# Substitutions in a nanobody against a DUF3143 protein

The target is a DUF3143 domain-containing protein from an unclassified Geminocystis, possibly one domain of it: MPKLNPNSPLYNFPLPEIENWLKQMGCEQNPQQLNCWYIKKLEWEAEITLEIEDLNVNYLNAGADGSDIKRVFRYSLSRRDIEDAVFSGP

The binder is a nanobody that starts as: QVQLVESGGGLVQAGDSLRLSCAASGRTFSLNEMGWFRQAPGKERERVASIDLILEKPDYADSVKGRFTISRDNAKRTLYLQMNTLKPEDTAVYYCAAVTFGRTLYWGQGTQVTVSS

This is the structural model for those sequences.
């Protein structure tokens, strides 16, 4: 069943497809903040926020001093590039 | 609801190889990542190697890159750690770990690896 090419910019994906992609990657939607998503992995966890112009990632307590590490990805990046960058961890 | 059982540890000499196995049972279809951790006496537990089960992408601690290889056999539901060129500093209890899509973290009971010089 063909879908949008993963090498297409993320802004070309309808929101339901972005949400399904996040679910398939293991993320859970925050029921009180619908643009906010969460994922837990063996060594890291992150909050992913779908803002108007970009996807924000906050890697919780990932810094050497226990601070958060924040990354911002513009929607002009492809889904594949964002996937590789975000889900590889901080 | 997921059980992890490690095996393959033992006493070996520096330069030897060992292969660890982690048999996973139960509701393993929900796993999103698996890995190997180790803990030496008096030290904190550290990640050795892990593999993202969706992307099928392994990752290694710097101290073991080029010497250790993580792999899995989906048909047998088994995770492996091939440890080559073992050093005394690799001596530790090695633990298999897994995390589910539902955020549940599972640990095995551990297997001892002892490397003498």
């Amino acid at each position: 069943m063909p879908k949008l090419n993963p090498n297409s910019p993320l802004y070309n994906f309808p929101l339901p497809e972005i949400e399904n992609w996040l679910k398939q990657m293991g993320c859970e939607q925050n029921p009180q903040q619908l643009n906010c998503w969460y994922i837990k992995k063996l060594e890291w966890e992150a909050e992913i926020t779908l803002e108007i112009e970009d996807l924000n990632v906050n890697y919780l307590n990932a810094g050497a001093d226990g601070s958060d590490i924040k990354r911002v990805f513009r929607y002009s990046l492809s889904r594949r590039d964002i996937e590789d960058a975000v889900f590889s961890g901080p | 609801q997921v059980q992890l059982v490690e095996s393959g540890g033992g006493l070996v000499q520096a330069g030897d190889s060992l292969r660890l196995s982690c048999a996973a049972s139960g509701r393993t279809f929900s796993l999103n990542e698996m890995g190997w951790f180790r803990q030496a006496p008096g030290k904190e537990r550290e990640r050795v190697a892990s593999i993202d089960l969706i992307l099928e992408k392994p990752d290694y601690a710097d101290s073991v890159k080029g010497r250790f290889t993580i792999s899995r056999d989906n048909a047998k539901r088994t995770l492996y750690l091939q440890m080559n060129t073992l050093k005394p500093e690799d001596t530790a209890v090695y633990y298999c770990a897994a995390v589910t899509f539902g955020r549940t973290l599972y640990w095995g009971q551990g297997t001892q690896v002892t490397v003498s010089s």

The site includes the target's helical M25 and E83 and a strand and loop spanning Y38 to E43. Binder E33 and V99 lie against target K41 and L42, and binder F37 against L42 and E43. Binder D52 and R47 form salt bridges with target K41 and E43, respectively.

Every structure and outcome here is computed; nothing has been measured. Numbering is sequential along each chain. Each mutant is built on and compared with the template, the best design so far. Substitutions are always in the binder.

## L55R

Problem: What happens when this CDR2 leucine becomes arginine?

Solution: L55R brings a large predicted gain and enters the template. Leucine rests against target M25 and E83. Arginine keeps M25, adds packing on F87, forms a salt bridge with D84, and hydrogen-bonds to S88 and the F87 backbone. Its long stem and charged tip appear to suit a patch that is both greasy and polar.

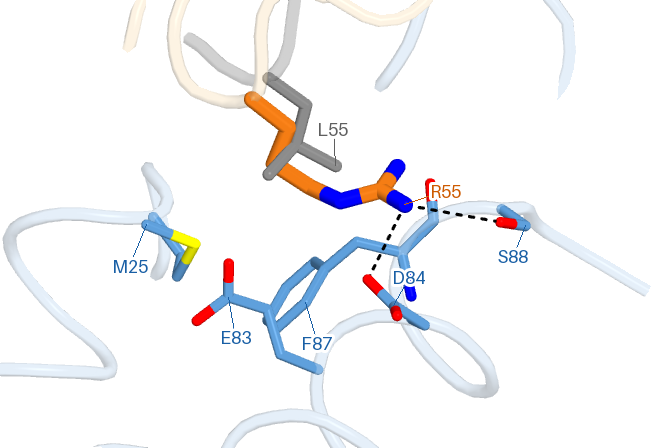
L55R near target M25, D84, F87 and S88, with the old side chain gray, the new one orange and target residues blue. Only one of the repeated predictions is pictured each time, with dashes for its possible hydrogen bonds; the description keeps to bonds found in a majority of the models.

## V99I

Problem: How does an extra methylene in CDR3 fare?

Solution: V99I comes out far behind in the prediction. Valine fits against target K40, K41 and L42, whereas the mutant has no reliable pose. Crowding is plausible, but unconfirmed.

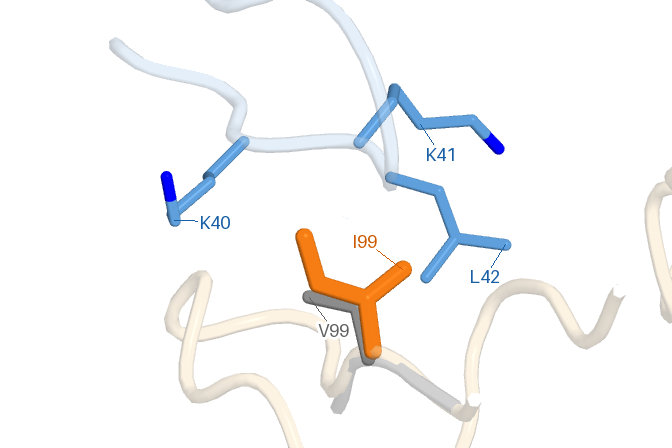
V99I laid onto the earlier pose, beside target K40, K41 and L42.

## A97G and F101A

Problem: What follows from shrinking two CDR3 residues?

Solution: The pair is computed to be unfavorable. Position 97 grazes target L42 either way, but A101 loses phenylalanine's packing on G26. Binder N32 also loses its hydrogen bonds and V99 its K40 contact, despite new packing by R103 and L105. Neither substitution can be blamed alone.

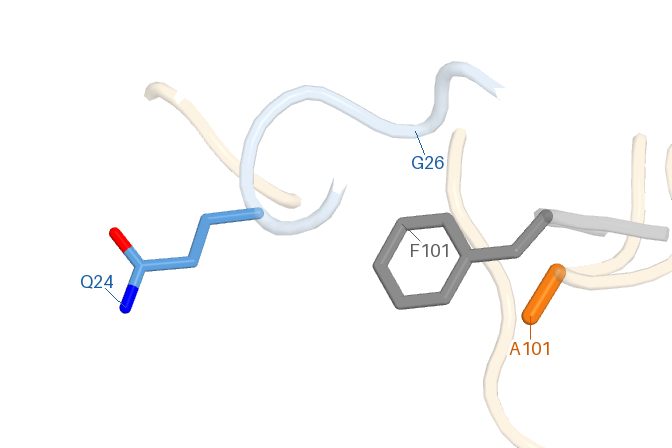
F101A beside target Q24 and G26.

## R55I

Problem: What does branched isoleucine do at 55?

Solution: Predicted affinity is much lower with R55I. Isoleucine keeps only target M25, and its hydrocarbon side chain cannot replace arginine's bonds to D84, F87 and S88.

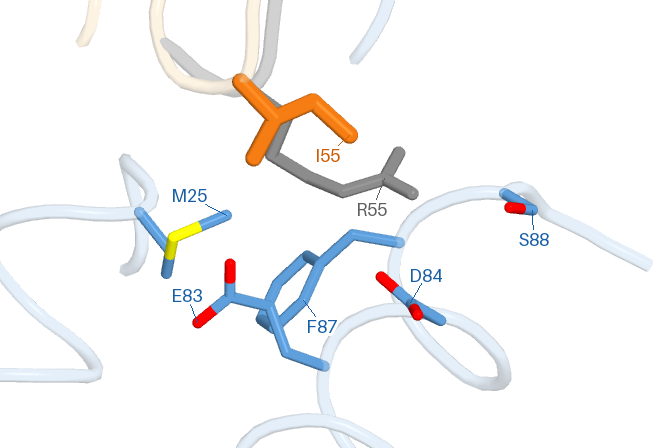
R55I with target M25, D84, F87 and S88.

## R103K

Problem: How does lysine compare with arginine in CDR3?

Solution: R103K is expected to be a weaker binder. Both residues form a salt bridge with target E28 and lie against Y38 and K40, so the contacts leave the loss unexplained.

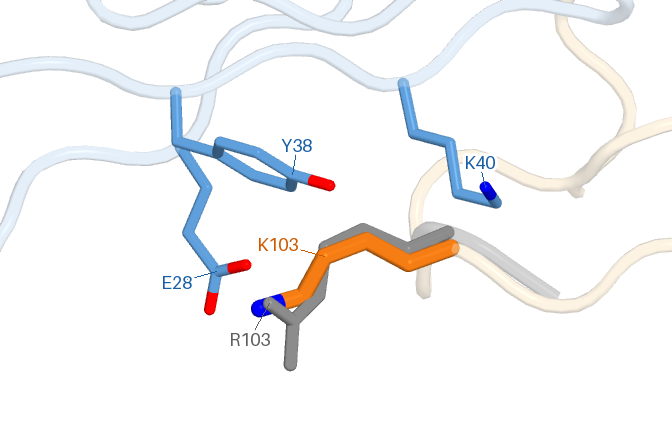
R103K with target E28, Y38 and K40.

## N32L and L105T

Problem: What if CDR1 gains a leucine while CDR3 loses one?

Solution: This mutant comes out ahead in the prediction and becomes the template. N32 hydrogen-bonds to target K41 and the K40 backbone; L32 instead packs against G26, I39 and K41. Position 105 stays peripheral, brushing K40 as well as L42. Nonpolar packing at 32 may help, but the gain belongs to the pair.

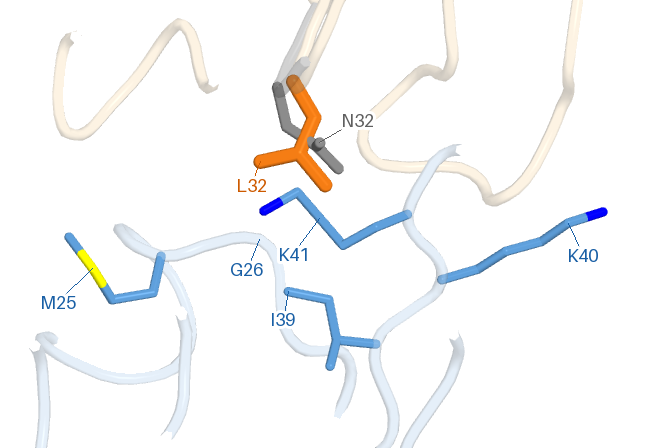
N32L among target G26, I39, K40 and K41.

## R103V

Problem: How does a short nonpolar residue fare at 103?

Solution: R103V gives a predicted loss. Valine still meets target Y38 and K40, but gives up arginine's E28 salt bridge and K40 backbone hydrogen bond, apparently with nothing in exchange.

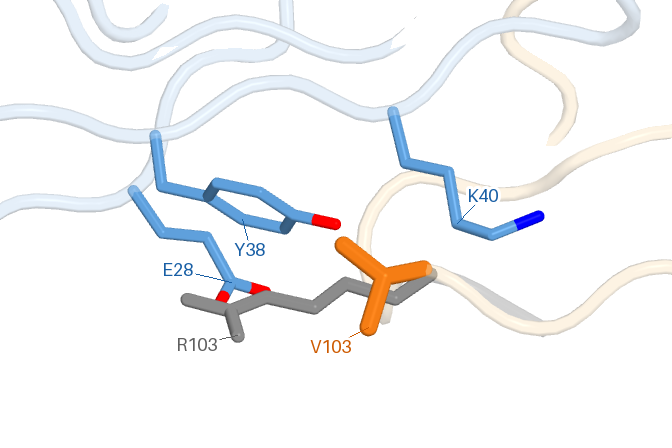
R103V beside target E28, Y38 and K40.

## I54K

Problem: What does a positive charge do at CDR2 position 54?

Solution: I54K is computed to be strongly unfavorable. Isoleucine packs against target M25, while lysine only skims Q24. A new hydrogen bond from binder T105 to target K40 does not compensate, suggesting that M25 needs a nonpolar partner here.

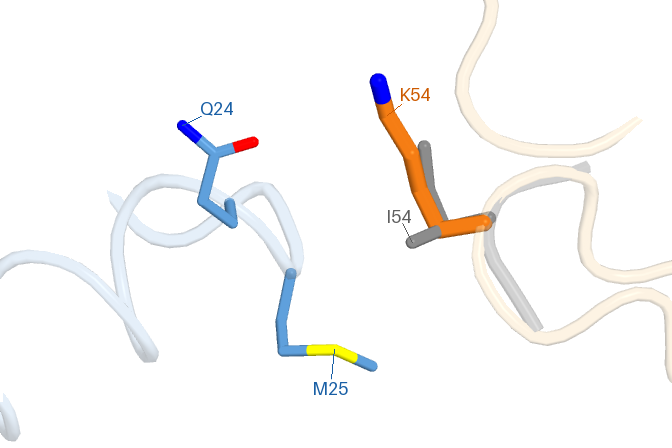
I54K near target Q24 and M25.

## R55S

Problem: What about small, polar serine at 55?

Solution: The prediction puts R55S far behind. All of arginine's contacts vanish, and serine makes no stable ones. It can hydrogen-bond, but is probably too short to reach.

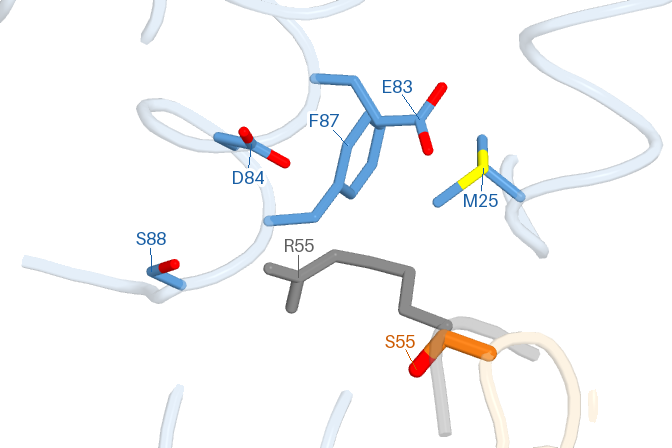
R55S with target M25, D84, F87 and S88.

## T105M

Problem: What comes of a longer side chain at 105?

Solution: T105M leaves predicted affinity about level, and the template keeps threonine. Methionine packs against target K40 and L42, which threonine only brushes. More contact need not mean a better design.

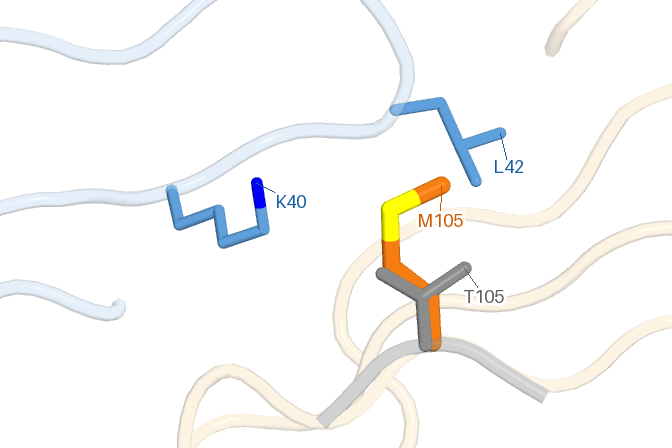
T105M beside target K40 and L42.

## L32F and R55P

Problem: How do an aromatic ring at 32 and proline at 55 combine?

Solution: Together they cause a large predicted loss. Neither new residue holds a steady contact, so L32's packing and R55's network both disappear. Binder I54 also leaves target M25, and R103 stops packing on K40. Proline may distort CDR2, though its effect is not isolated.

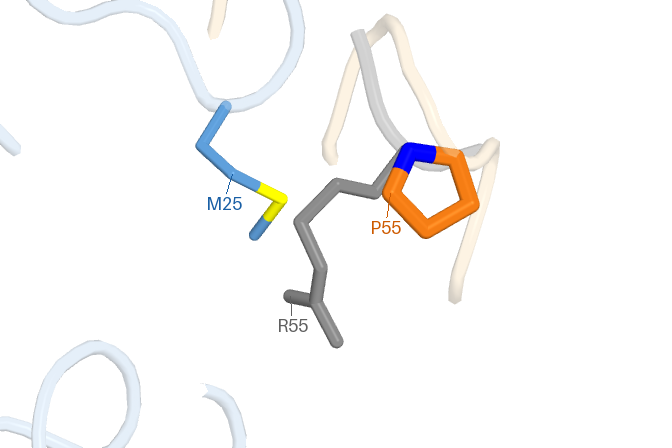
R55P near target M25, with the old binder laid onto the new pose.

## R55F

Problem: What does phenylalanine offer at 55?

Solution: R55F is expected to be a much weaker binder. The ring lies on target M25 and E83, as the original leucine did, without arginine's polar bonds. Binder R103 also loses its packing on K40.

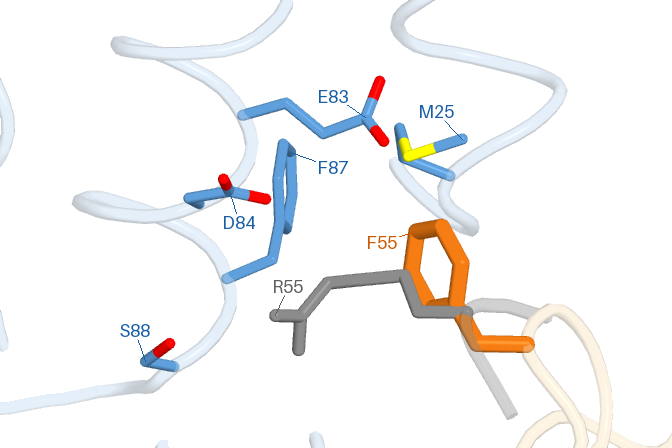
R55F with target M25, E83, D84, F87 and S88.

## M34V and R55T

Problem: What happens with valine at CDR1 position 34 and threonine at 55?

Solution: Predicted affinity falls sharply. Position 34 hardly meets target L42 before or after, while T55 keeps none of arginine's contacts. The serine mutant points to 55 as the likelier cause, though M34V may contribute.

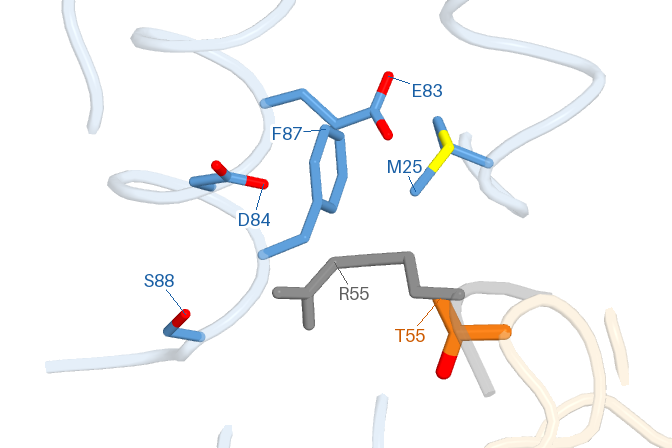
R55T with target M25, D84, F87 and S88.

## R103H

Problem: How does histidine fare at 103?

Solution: R103H is computed to be favorable and joins the template. Histidine gives up the salt bridge to target E28 and the K40 backbone bond, but keeps packing on Y38 and K40, adds I39, and hydrogen-bonds to the G26 backbone. Given lysine and valine, a compact polar ring's fit seems to matter more than charge.

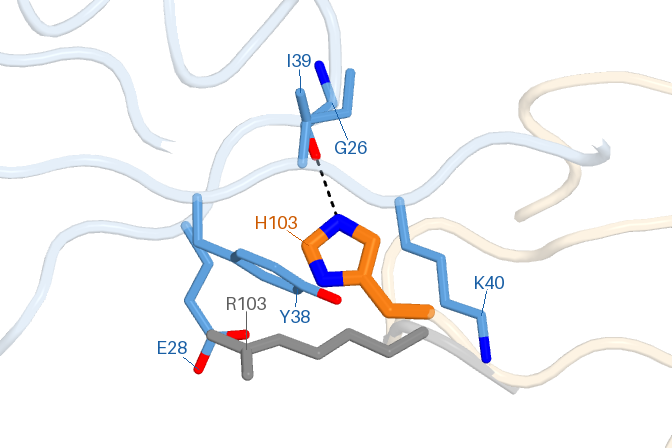
R103H among target G26, E28, Y38, I39 and K40.

## L32F and T105L

Problem: What if phenylalanine at 32 accompanies leucine's return at 105?

Solution: The pair falls far behind in the prediction. F32 keeps leucine's contacts with target G26 and I39 and adds K41, L105 only grazes L42, and binder H103 gains a K40 backbone hydrogen bond. These contacts do not account for the drop.

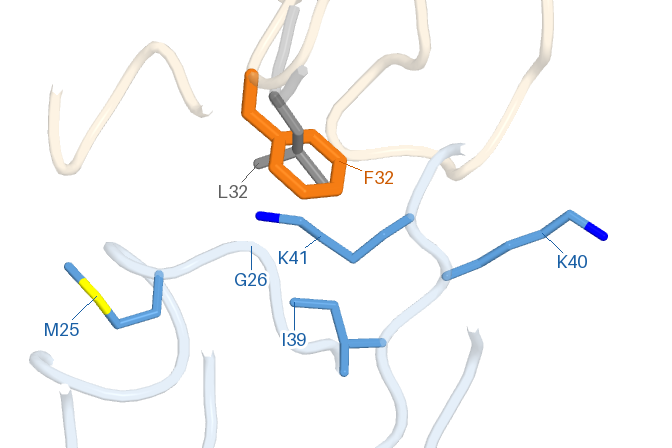
L32F among target G26, I39, K40 and K41.

## L32K and F101I

Problem: What do lysine at 32 and isoleucine at 101 do together?

Solution: The result is a predicted loss. K32 trades packing on target G26 and I39 for K41 contact and hydrogen bonds to the G26 and K40 backbones. I101 only skims G26, where phenylalanine packed, and binder H103 switches its hydrogen bond from G26 to E28. Poorer packing around G26 may be responsible, through either substitution.

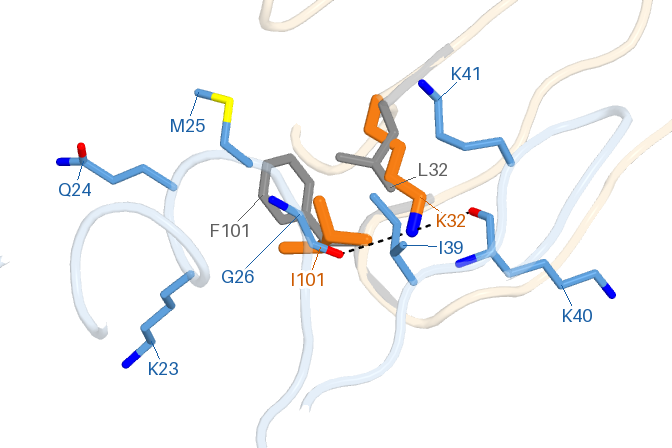
L32K and F101I near target G26, I39, K40 and K41.

## R55W

Problem: What does tryptophan's bulk do at 55?

Solution: R55W has much lower predicted affinity. The ring settles on target M25 and E83, losing arginine's links to D84, F87 and S88, although binder V99 gains K40 contact. Size apparently cannot replace a charged tip.

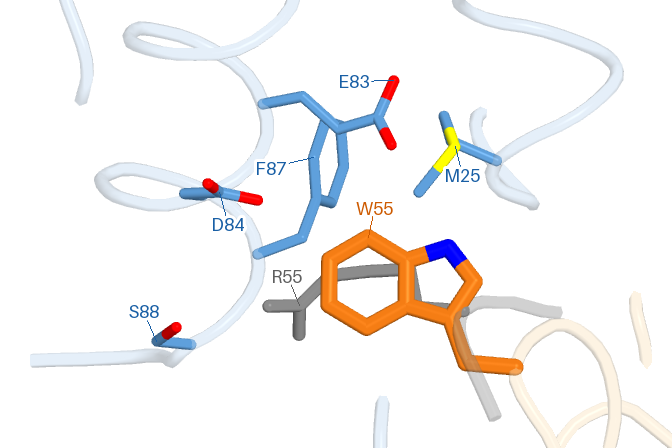
R55W with target M25, E83, D84, F87 and S88.

## The resulting design

The best design carries N32L, L55R, R103H and L105T. It has a confidently modelled interface and comes out far ahead of the start in the prediction: QVQLVESGGGLVQAGDSLRLSCAASGRTFSLLEMGWFRQAPGKERERVASIDLIREKPDYADSVKGRFTISRDNAKRTLYLQMNTLKPEDTAVYYCAAVTFGHTTYWGQGTQVTVSS

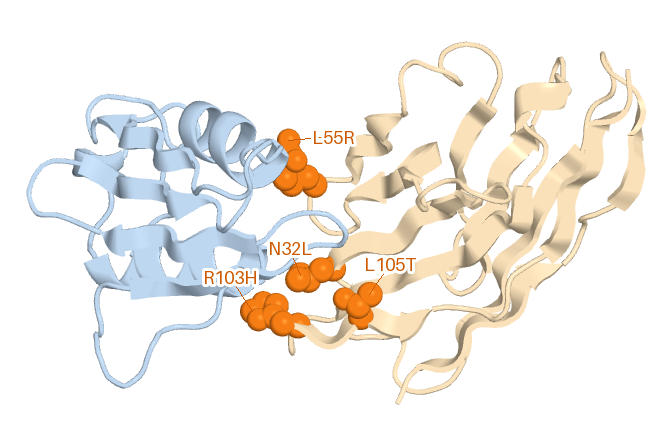
The final complex, target pale blue and binder pale orange, with side chains that differ from the start as orange spheres.

## What this target wants

Above all, the predictions favor arginine at binder position 55, spanning target M25, D84, F87 and S88. Beside it they favor nonpolar I54 against M25. Along the target's strand and loop, they favor small V99 and histidine at 103, which combines packing with a backbone hydrogen bond.

Binder L32 and F101 cover target G26 in the best design, though both were varied only in pairs. Position 105 accepts threonine or methionine. Binder E33, F37, R47 and D52 hold target K41 through E43 in both the starting and final models, but were never varied.

The predictions argue against short, nonpolar or aromatic residues at 55, lysine at 54, isoleucine at 99, and lysine or valine at 103. Both mutants containing F32 also fare poorly, with the cause unresolved.